The binder covers a patch of helices, strands and loops on tRNA-guanine(15) transglycosylase, where charged side chains lie among hydrophobic ones. Every structure and outcome described here is a model's prediction, unverified by experiment.

Target sequence: MAKTSRADLRTTADYQFGRGAGDALFPAEAHLEIDYSTGGRPSQIHAPDGRLASMGTDGRFTLGFAGGRRLHDHLDAPAYRVYVGDESEPFVRDGENTFAKFVDDCGSEIRPGDEVLVVHEGGELLGVGRAELSATGMQDFQTGMAVMVREGVEEYVDAEA

Starting antibody Fv: VH: EVQLVQSGAEVKKPGESLKISCKGSGYTFTKQVIGWVRQMPGKGLEWMGMIAARNSSTYYSEKFKVQVTISADKSISTAYLQWSSLKASDTAMYYCARRLVDDLGAYGYWGQGTLVTVSS VL: DIVMTQTPLSLSVTPGQPASISCRSSQSLLFGGGSSYLHWYLQKPGQSPQLLIYEASIRLSGVPDRFSGSGSGTDFTLKISRVEAEDVGVYYCMQKLELPATFGQGTKVEIK

Here is the predicted structure of the unmutated complex.
């Protein structure tokens, strides 16, 4: 069985997040520690600054906070961003989910199941996770869940310490 | 191991103030949200609200928003539930709780409860 | 607020026999890519609540496999395949799809 190459990782990231995302997440000469499933799928991808991503059986990445930060630096706002205000910001930082009523705005391309960056009004990265609503849903809904947060910035900081 | 240890039972009269505590250990207290749950005698569980201990930001259920104050002292890893003027209807068991990591908001860690009895 | 309704409110079970508890929500708890924001707790006599099942069907580590959860949308079921004496107490379902979180009224399980 063949392991997924680093070039394939970058290509997959470009497909999922847009041109250049692969170079942002997985630079060609970067030090990466990759754990593989028995089938050769990269189950965990780490860099010195933390967990970047995991590849699901559907071939899509789920982000760790470190991976989210790299995309946050690369992707132009508002791409893949879900904006929250002061009421929810401290809870998202601690890893709490983002409820629909607290979403102020979001990137227009977001679909349910996408990996997204939860950010504060000024753009500070608060957490990473999975969108539960489309962009239209996030702007229209006042009830339910917008983002299942996988990792908040304060959780990430604790793991590095 | 994660533990939430609450202050002891209280017997009070209407009109008195009260502050009960929930001390967290086995994790970084400022990095997790604490919820409060009420259980009136012989009744079910009611979610009261939550606090992010890092900066003391709170969110309350509308039912409890003006009845109690949720606060925290991060220097001693402790969350509080407070009444300025108790009523007989505040008689209940009060629990603090913390969510599991990597779930959909399930409370996996619970304090032992603090029984508050308010009677004349 | 999402209203959670449990049935029955009380259940007497012969030891070794199955038990089934229903929980119905006033709106769907299935959201996004198929996640169910429904959790089950047991409160044994004199104790604080303890988590049994989260996300409708996932058993918490250490919970016996005689407990199982099922359902989606608005209708959920907790089953105990063979009730034991240690299973007595009040069972609650809870949603945290939206704030405020809400619980069912509870189902008291007793051994007859």
């Amino acid at each position: 069985m063949a392991k997924t190459s680093r070039a394939d990782l970058r290509t997959t990231a470009d497909y999922q997040f847009g041109r250049g995302a692969g170079d942002a997440l997985f630079p060609a000469e970067a030090h990466l520690e990759i754990d593989y499933s028995t089938g050769g799928r990269p189950s965990q991808i780490h860099a010195p600054d933390g967990r970047l991503a995991s590849m699901g059986t559907d071939g899509r990445f789920t982000l760790g906070f470190a991976g989210g930060r790299r995309l946050h630096d690369h992707l132009d706002a508002p791409a893949y961003r879900v904006y929250v205000g002061d009421e929810s910001e401290p809870f998202v930082r601690d890893g709490e989910n983002t409820f629909a009523k607290f979403v102020d705005d979001c990137g227009s391309e977001i679909r349910p199941g996408d990996e997204v960056l939860v950010v504060h009004e000024g753009g500070e990265l608060l957490g990473v996770g999975r969108a539960e609503l489309s962009a239209t849903g996030m702007q229209d809904f006042q009830t339910g869940m917008a983002v299942m947060v996988r990792e908040g910035v304060e959780e990430y900081v604790d793991a590095e310490a | 191991e994660v533990q939430l240890v609450q202050s002891g039972a209280e017997v009070k009269k209407p009109g008195e103030s009260l502050k009960i505590s929930c001390k967290g250990s086995g994790y970084t207290f400022t990095k997790q949200v604490i919820g409060w749950v009420r259980q009136m005698p012989g009744k079910g569980l009611e979610w009261m609200g939550m606090i992010a201990a890092r900066n003391s930001s709170t969110y309350y259920s509308e039912k409890f928003k003006v009845q109690v104050t949720i606060s925290a002292d991060k220097s001693i890893s402790t969350a509080y539930l407070q009444w300025s003027s108790l009523k007989a209807s505040d008689t209940a068991m009060y629990y603090c709780a913390r969510r599991l990591v990597d779930d959909l908001g399930a409370y996996g860690y619970w304090g032992q409860g603090t029984l508050v009895t308010v009677s004349s | 607020d999402i209203v959670m309704t449990q049935t029955p409110l009380s259940l007497s079970v012969t030891p070794g026999q199955p038990a089934s508890i229903s929980c119905r929500s006033s709106q769907s708890l299935l959201f996004g890519g198929g996640s169910s924001y429904l959790h089950w707790y047991l409160q044994k006599p004199g104790q604080s609540p303890q988590l049994l099942i989260y996300e409708a069907s996932i058993r918490l580590s250490g919970v016996p496999d005689r407990f199982s959860g099922s359902g989606s949308g608005t209708d959920f079921t907790l089953k105990i395949s063979r009730v034991e004496a240690e299973d007595v107490g009040v069972y609650y379902c809870m949603q945290k799809l939206e704030l405020p979180a809400t619980f069912g009224q509870g189902t008291k399980v007793e051994i007859k």

H: and L: mark the binder's heavy and light chains; unprefixed residues are the target's. Numbering runs sequentially along each chain. Each variant is built from and compared with the reference, the best design so far.

Q: L:E98A alters CDR-L3 in the starting design, which has no reliable pose to read contacts from. Is this variant a predicted improvement?

A: No, it's a step backward and is dropped. Its pose is also uncertain, so contacts cannot explain why.

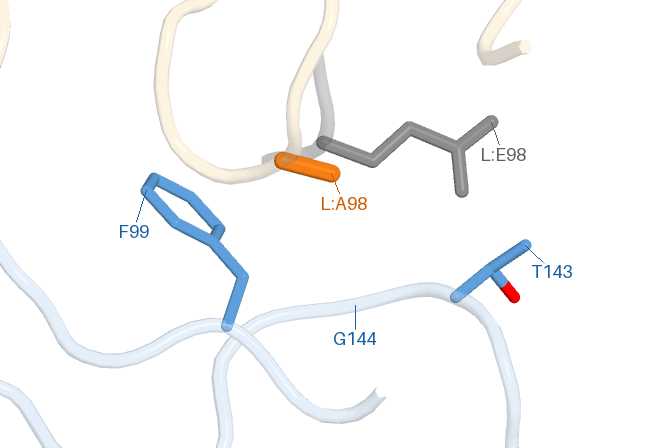
L:E98A near Phe99 and Thr143, with the old side chain gray, the new one orange and target residues blue. The close-ups each come from a single predicted structure, whose polar contacts are dashed; the description keeps to bonds found in a majority of the models.

Q: What happens to binding with H:D102G, which removes a CDR-H3 aspartate whose contacts are likewise unknown?

A: Predicted binding improves, and this becomes the reference. Glycine makes no consistent contact, so shedding a charge or freeing the loop may be what helps.

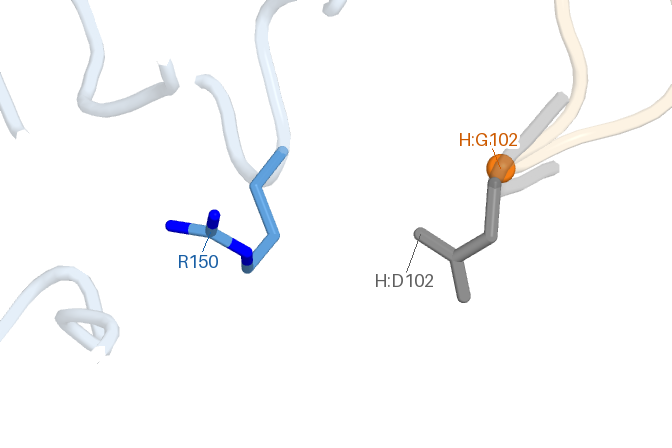
H:D102G near Arg150.

Q: H:Lys31 in CDR-H1 forms salt bridges with Glu154 and Asp158. Does H:K31D sacrifice binding strength?

A: Yes, predicted strength falls sharply, and lysine stays. The model cannot place the variant reliably, probably because aspartate repels the two acids on this target helix.

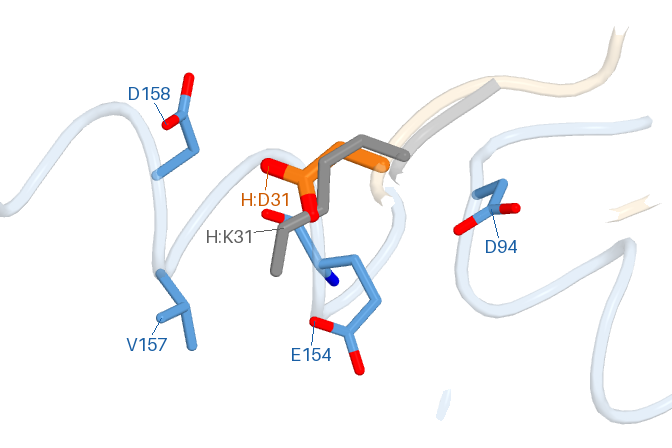
H:K31D near Glu154 and Asp158.

Q: H:Arg54 in CDR-H2 pairs with Glu154 beside Arg93, while L:Leu99 in CDR-L3 touches Phe99 and makes a backbone hydrogen bond to Lys101. Does H:R54Y + L:L99N lose affinity?

A: Yes, much predicted affinity is lost, and the reference stands. No dependable pose remains. Polar asparagine may suit Phe99 poorly, but either substitution could be responsible.

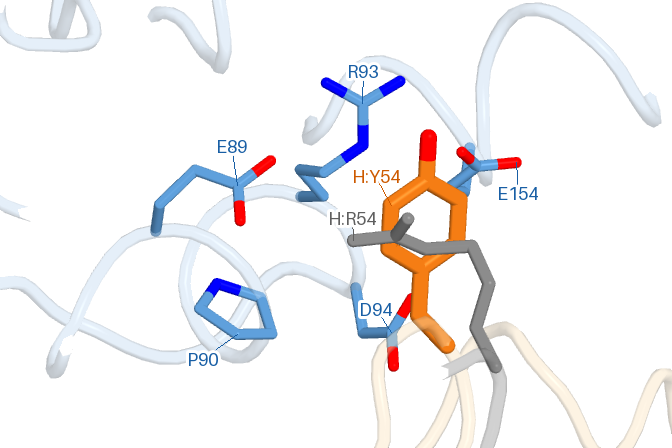
H:R54Y laid onto the earlier pose, near Arg93 and Glu154.

Q: H:Ala52 in CDR-H2 rests against Pro90 and Phe91, and L:Phe31 in CDR-L1 against a patch including Leu133, Phe141 and Met145. Is H:A52K + L:F31Q an improvement?

A: No, it's a large predicted step backward, with no settled pose, and is dropped. Both substitutions put polar groups against hydrophobic surfaces, a plausible cause.

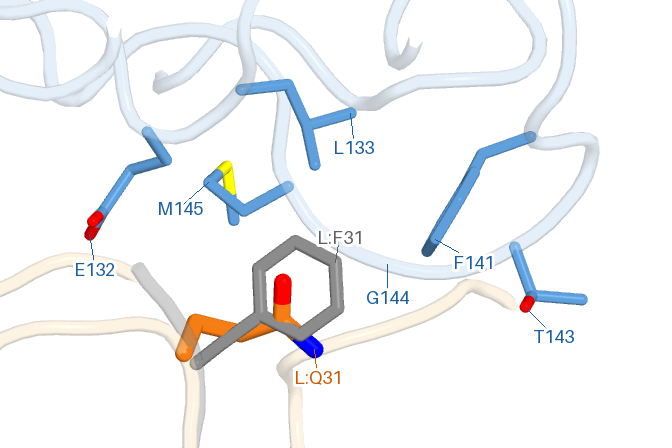
L:F31Q laid onto the earlier pose, near Leu133, Phe141 and Met145.

Q: What happens to binding when H:K31Y replaces the lysine paired with Glu154 and Asp158?

A: Predicted binding stays about level, so the reference is unchanged. Tyrosine lies against both acids and H:Thr28 gains a hydrogen bond to Asp158, while H:Arg99 loses bonds to Asp94 and Glu96. A positive charge at H:31 appears dispensable.

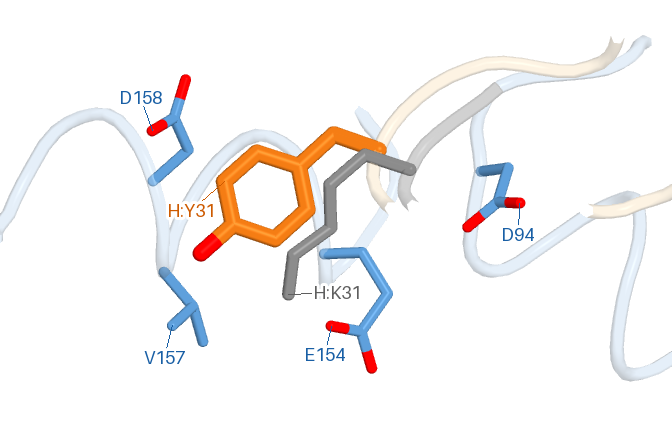
H:K31Y near Glu154 and Asp158.

Q: H:Val33 in CDR-H1 touches Phe91 and Glu96, and H:Ser57 in CDR-H2 touches Pro90. Does H:V33N + H:S57D sacrifice binding strength?

A: Yes, the predicted loss is large, and neither is kept. The pose becomes uncertain. Added polarity beside Pro90 and Phe91 may be costly, though the two effects cannot be separated.

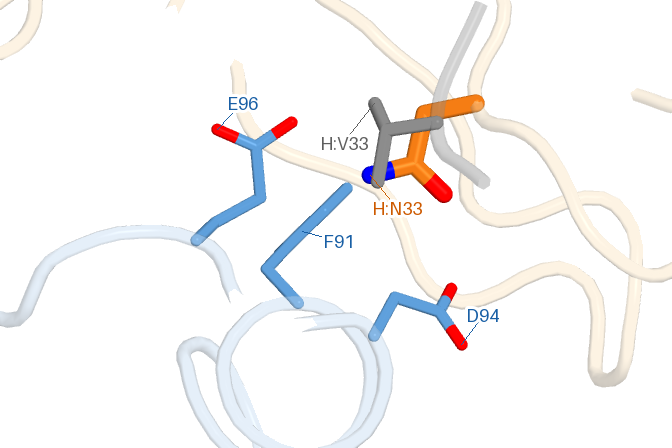
H:V33N near Phe91, Asp94 and Glu96.

Q: H:Gln32 in CDR-H1 grazes Asp94 and Glu155. H:Arg99 in CDR-H3 pairs with Glu96 and Glu155 and hydrogen-bonds to the backbone of Asp94 and Gly95. Does H:Q32R + H:R99K lose affinity?

A: No, it gains predicted affinity, and both substitutions carry forward. H:Arg32 meets Glu155, H:Lys99 retains only packing against Glu96, and H:Val33 gains contact with Asp94. Extra positive charge near these acids may outweigh the lost bonds.

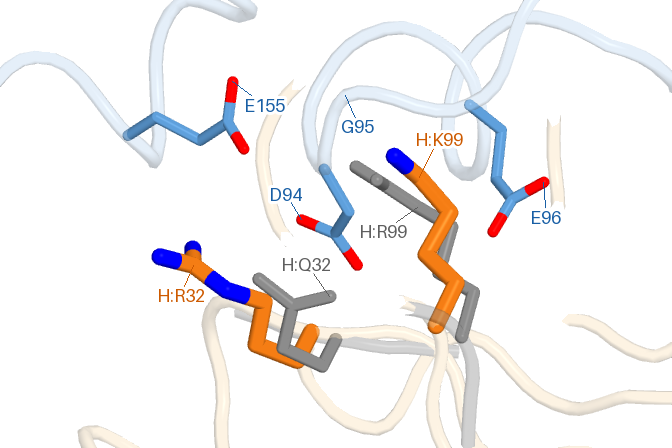
H:Q32R + H:R99K near Asp94, Glu96 and Glu155.

Q: L:Gly32 in CDR-L1 lightly brushes Glu132, and L:Glu98 lies against Thr143. Is L:G32D + L:E98Q an improvement over the reference?

A: Yes, a large predicted improvement, and it becomes the reference. L:Asp32 forms a salt bridge with Arg150 despite nearby Glu115, while L:Gln98 skims Phe99 and Met145. The binder shifts: H:Arg32 gains bonds to Asp94 and the Glu154 backbone, and H:Lys31 pairs with Glu154 as H:Arg54 lets go. The new charge pairs probably help, but neither substitution is isolated here.

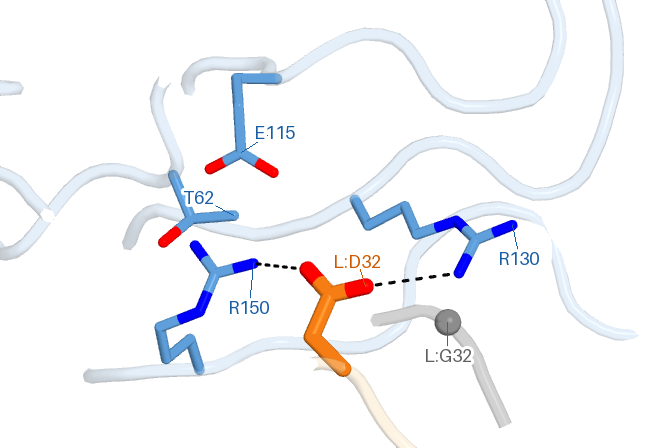
L:G32D near Glu115, Arg130 and Arg150, with the old binder laid onto the new pose.

Q: H:Ser57 now sits against Phe91. What happens to binding with H:S57L?

A: Predicted binding deteriorates, so serine stays. Leucine reaches Glu87 and Pro90 as well, but H:Asn55 loses its hydrogen bond to the Asp86 backbone and H:Arg32 its packing against Glu154. The added bulk may displace other contacts.

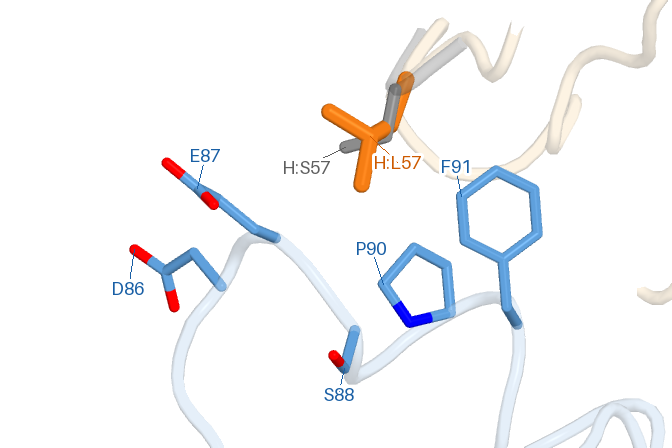
H:S57L near Glu87, Pro90 and Phe91.

Q: H:Asp103 in CDR-H3 only just reaches Glu155. Does H:D103S sacrifice binding strength?

A: No, predicted strength improves, making this the reference. Serine's contact is similarly faint; elsewhere L:Phe31 gains Arg130 and H:Lys99 loses a salt bridge with Asp94. Removing negative charge near an acidic surface is the likely benefit.

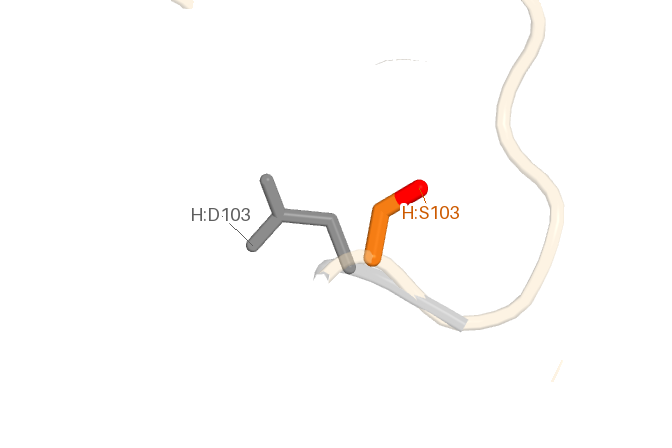
H:D103S, with no target residue close enough to draw.

Q: H:Lys31 pairs with Glu154 and Asp158, and L:Asp32 with Arg150. Does H:K31R + L:D32G lose affinity?

A: Yes, predicted affinity drops steeply, and the reference holds. H:Arg31 keeps both salt bridges, whereas L:Gly32 has no lasting contact. H:Arg54 also loses packing against Glu89, and L:Phe31 against Arg130. The missing Arg150 bridge seems the likelier cause, though the arginine may contribute.

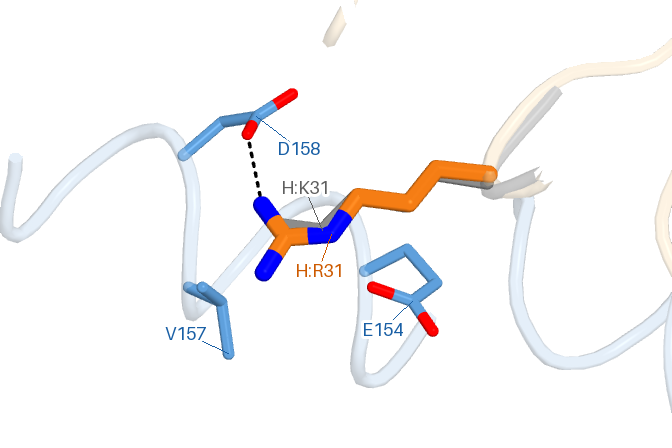
H:K31R near Glu154 and Asp158.

Q: H:Arg32 forms salt bridges with Asp94 and Asp158 and hydrogen-bonds to the Glu154 backbone. Is H:R32N an improvement?

A: No, it's a predicted step backward, so arginine stays. Asparagine scarcely reaches Asp94, and H:Val33 and H:Lys99 each lose a contact with that residue. Spanning these acids probably takes both length and positive charge.

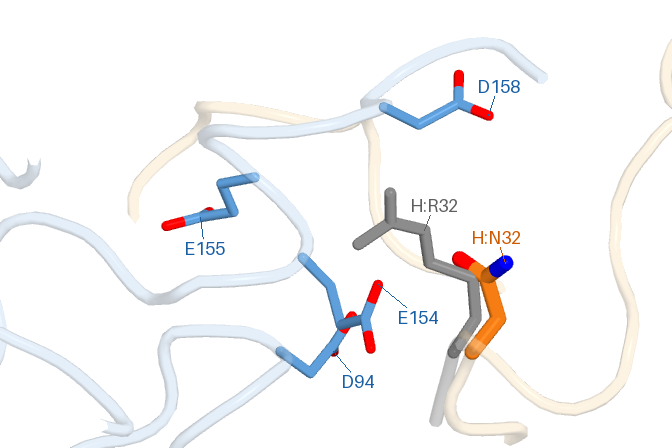
H:R32N near Asp94, Glu154 and Asp158.

Q: H:Arg54 lies along Pro90 and Arg93 and pairs with Glu89, while L:Asp32 pairs with Arg150. What happens to binding with H:R54Y + L:D32P?

A: Predicted binding deteriorates, and both are dropped. Tyrosine merely grazes Pro90. Proline meets Arg130 and Met148, while L:Phe31 loses Arg130. The new packing apparently fails to replace the lost interactions.

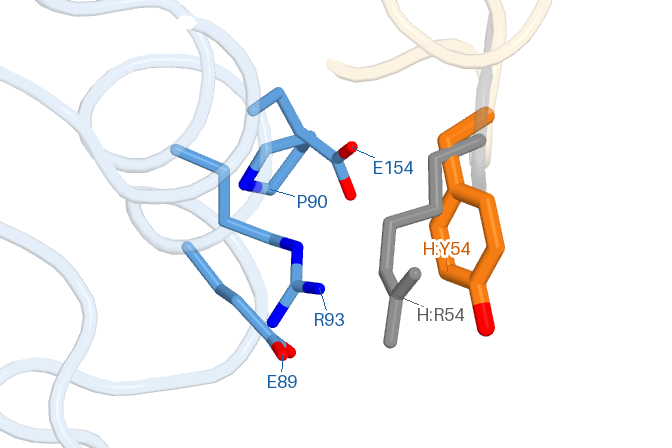
H:R54Y near Glu89, Pro90 and Arg93.

Q: In CDR-L3, L:Lys96 pairs with Glu96, and L:Leu97 touches Met145 and Met148 while its backbone bonds to Asn97. Does L:K96Y + L:L97F sacrifice binding strength?

A: Yes, predicted strength is sacrificed, and neither is kept. Tyrosine trades the Glu96 salt bridge for a hydrogen bond and packing, and phenylalanine retains only Met148. Either change could explain the decline.

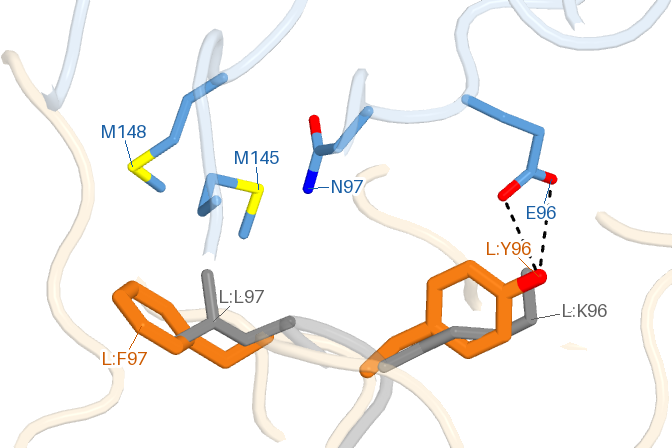
L:K96Y + L:L97F near Glu96, Asn97, Met145 and Met148.

Q: In CDR-H2, H:Arg54 contacts Glu89, Pro90 and Arg93, and H:Tyr59 rests on Phe102. Does H:R54Q + H:Y59F lose affinity?

A: No, predicted affinity is roughly preserved, and the reference stays. Glutamine touches Pro90, and phenylalanine keeps Phe102. Relief from repulsion by Arg93 may offset the lost Glu89 salt bridge.

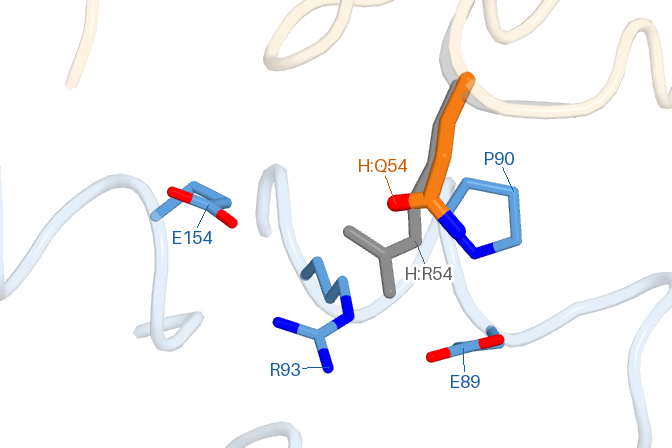
H:R54Q near Glu89, Pro90 and Arg93.

Q: H:Lys31 bridges Glu154 and Asp158, and L:Leu97 contacts Asn97, Met145 and Met148. Is H:K31D + L:L97F an improvement?

A: No, it's a large predicted step backward and is dropped. Phenylalanine preserves leucine's contacts this time, but aspartate loses both bridges and sits against Glu154. Repulsion is the likely cause, consistent with H:K31D alone.

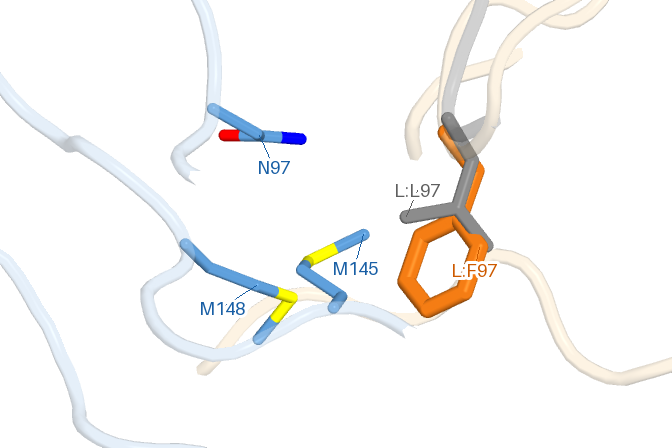
L:L97F near Asn97, Met145 and Met148.

The best design carries H:Q32R + H:R99K + H:D102G + H:D103S + L:G32D + L:E98Q. It is predicted to bind far better than the start, with a confidently modelled interface.

Final sequence: VH: EVQLVQSGAEVKKPGESLKISCKGSGYTFTKRVIGWVRQMPGKGLEWMGMIAARNSSTYYSEKFKVQVTISADKSISTAYLQWSSLKASDTAMYYCARKLVGSLGAYGYWGQGTLVTVSS VL: DIVMTQTPLSLSVTPGQPASISCRSSQSLLFDGGSSYLHWYLQKPGQSPQLLIYEASIRLSGVPDRFSGSGSGTDFTLKISRVEAEDVGVYYCMQKLQLPATFGQGTKVEIK

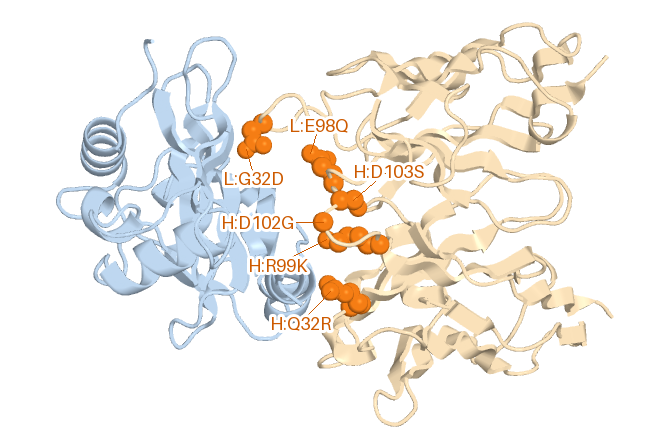
The final complex, with the target pale blue, the binder pale orange and side chains that differ from the start as orange spheres.

The predictions favor matching charge locally. Facing Asp94, Glu154, Glu155 and Asp158, the best design has long, positive side chains at H:31, H:32 and H:99, although tyrosine also serves at H:31. Small neutral residues fare better than aspartate at H:102 and H:103. On the light chain, the favored pairings are an acid at L:32 for Arg150 and lysine at L:96 for Glu96.

Hydrophobic contacts complete the modelled interface: compact H:Val33 and H:Ala52 against Phe91, an aromatic ring at H:59 against Phe102, L:Phe31 and L:Leu97 against Met148, and L:Leu99 against Phe99. Paired substitutions suggest keeping H:33, H:52, L:31 and L:99 nonpolar. The predictions also argue against aspartate at H:31, a short neutral residue at H:32 and leucine's bulk at H:57, even though it touches more of the target.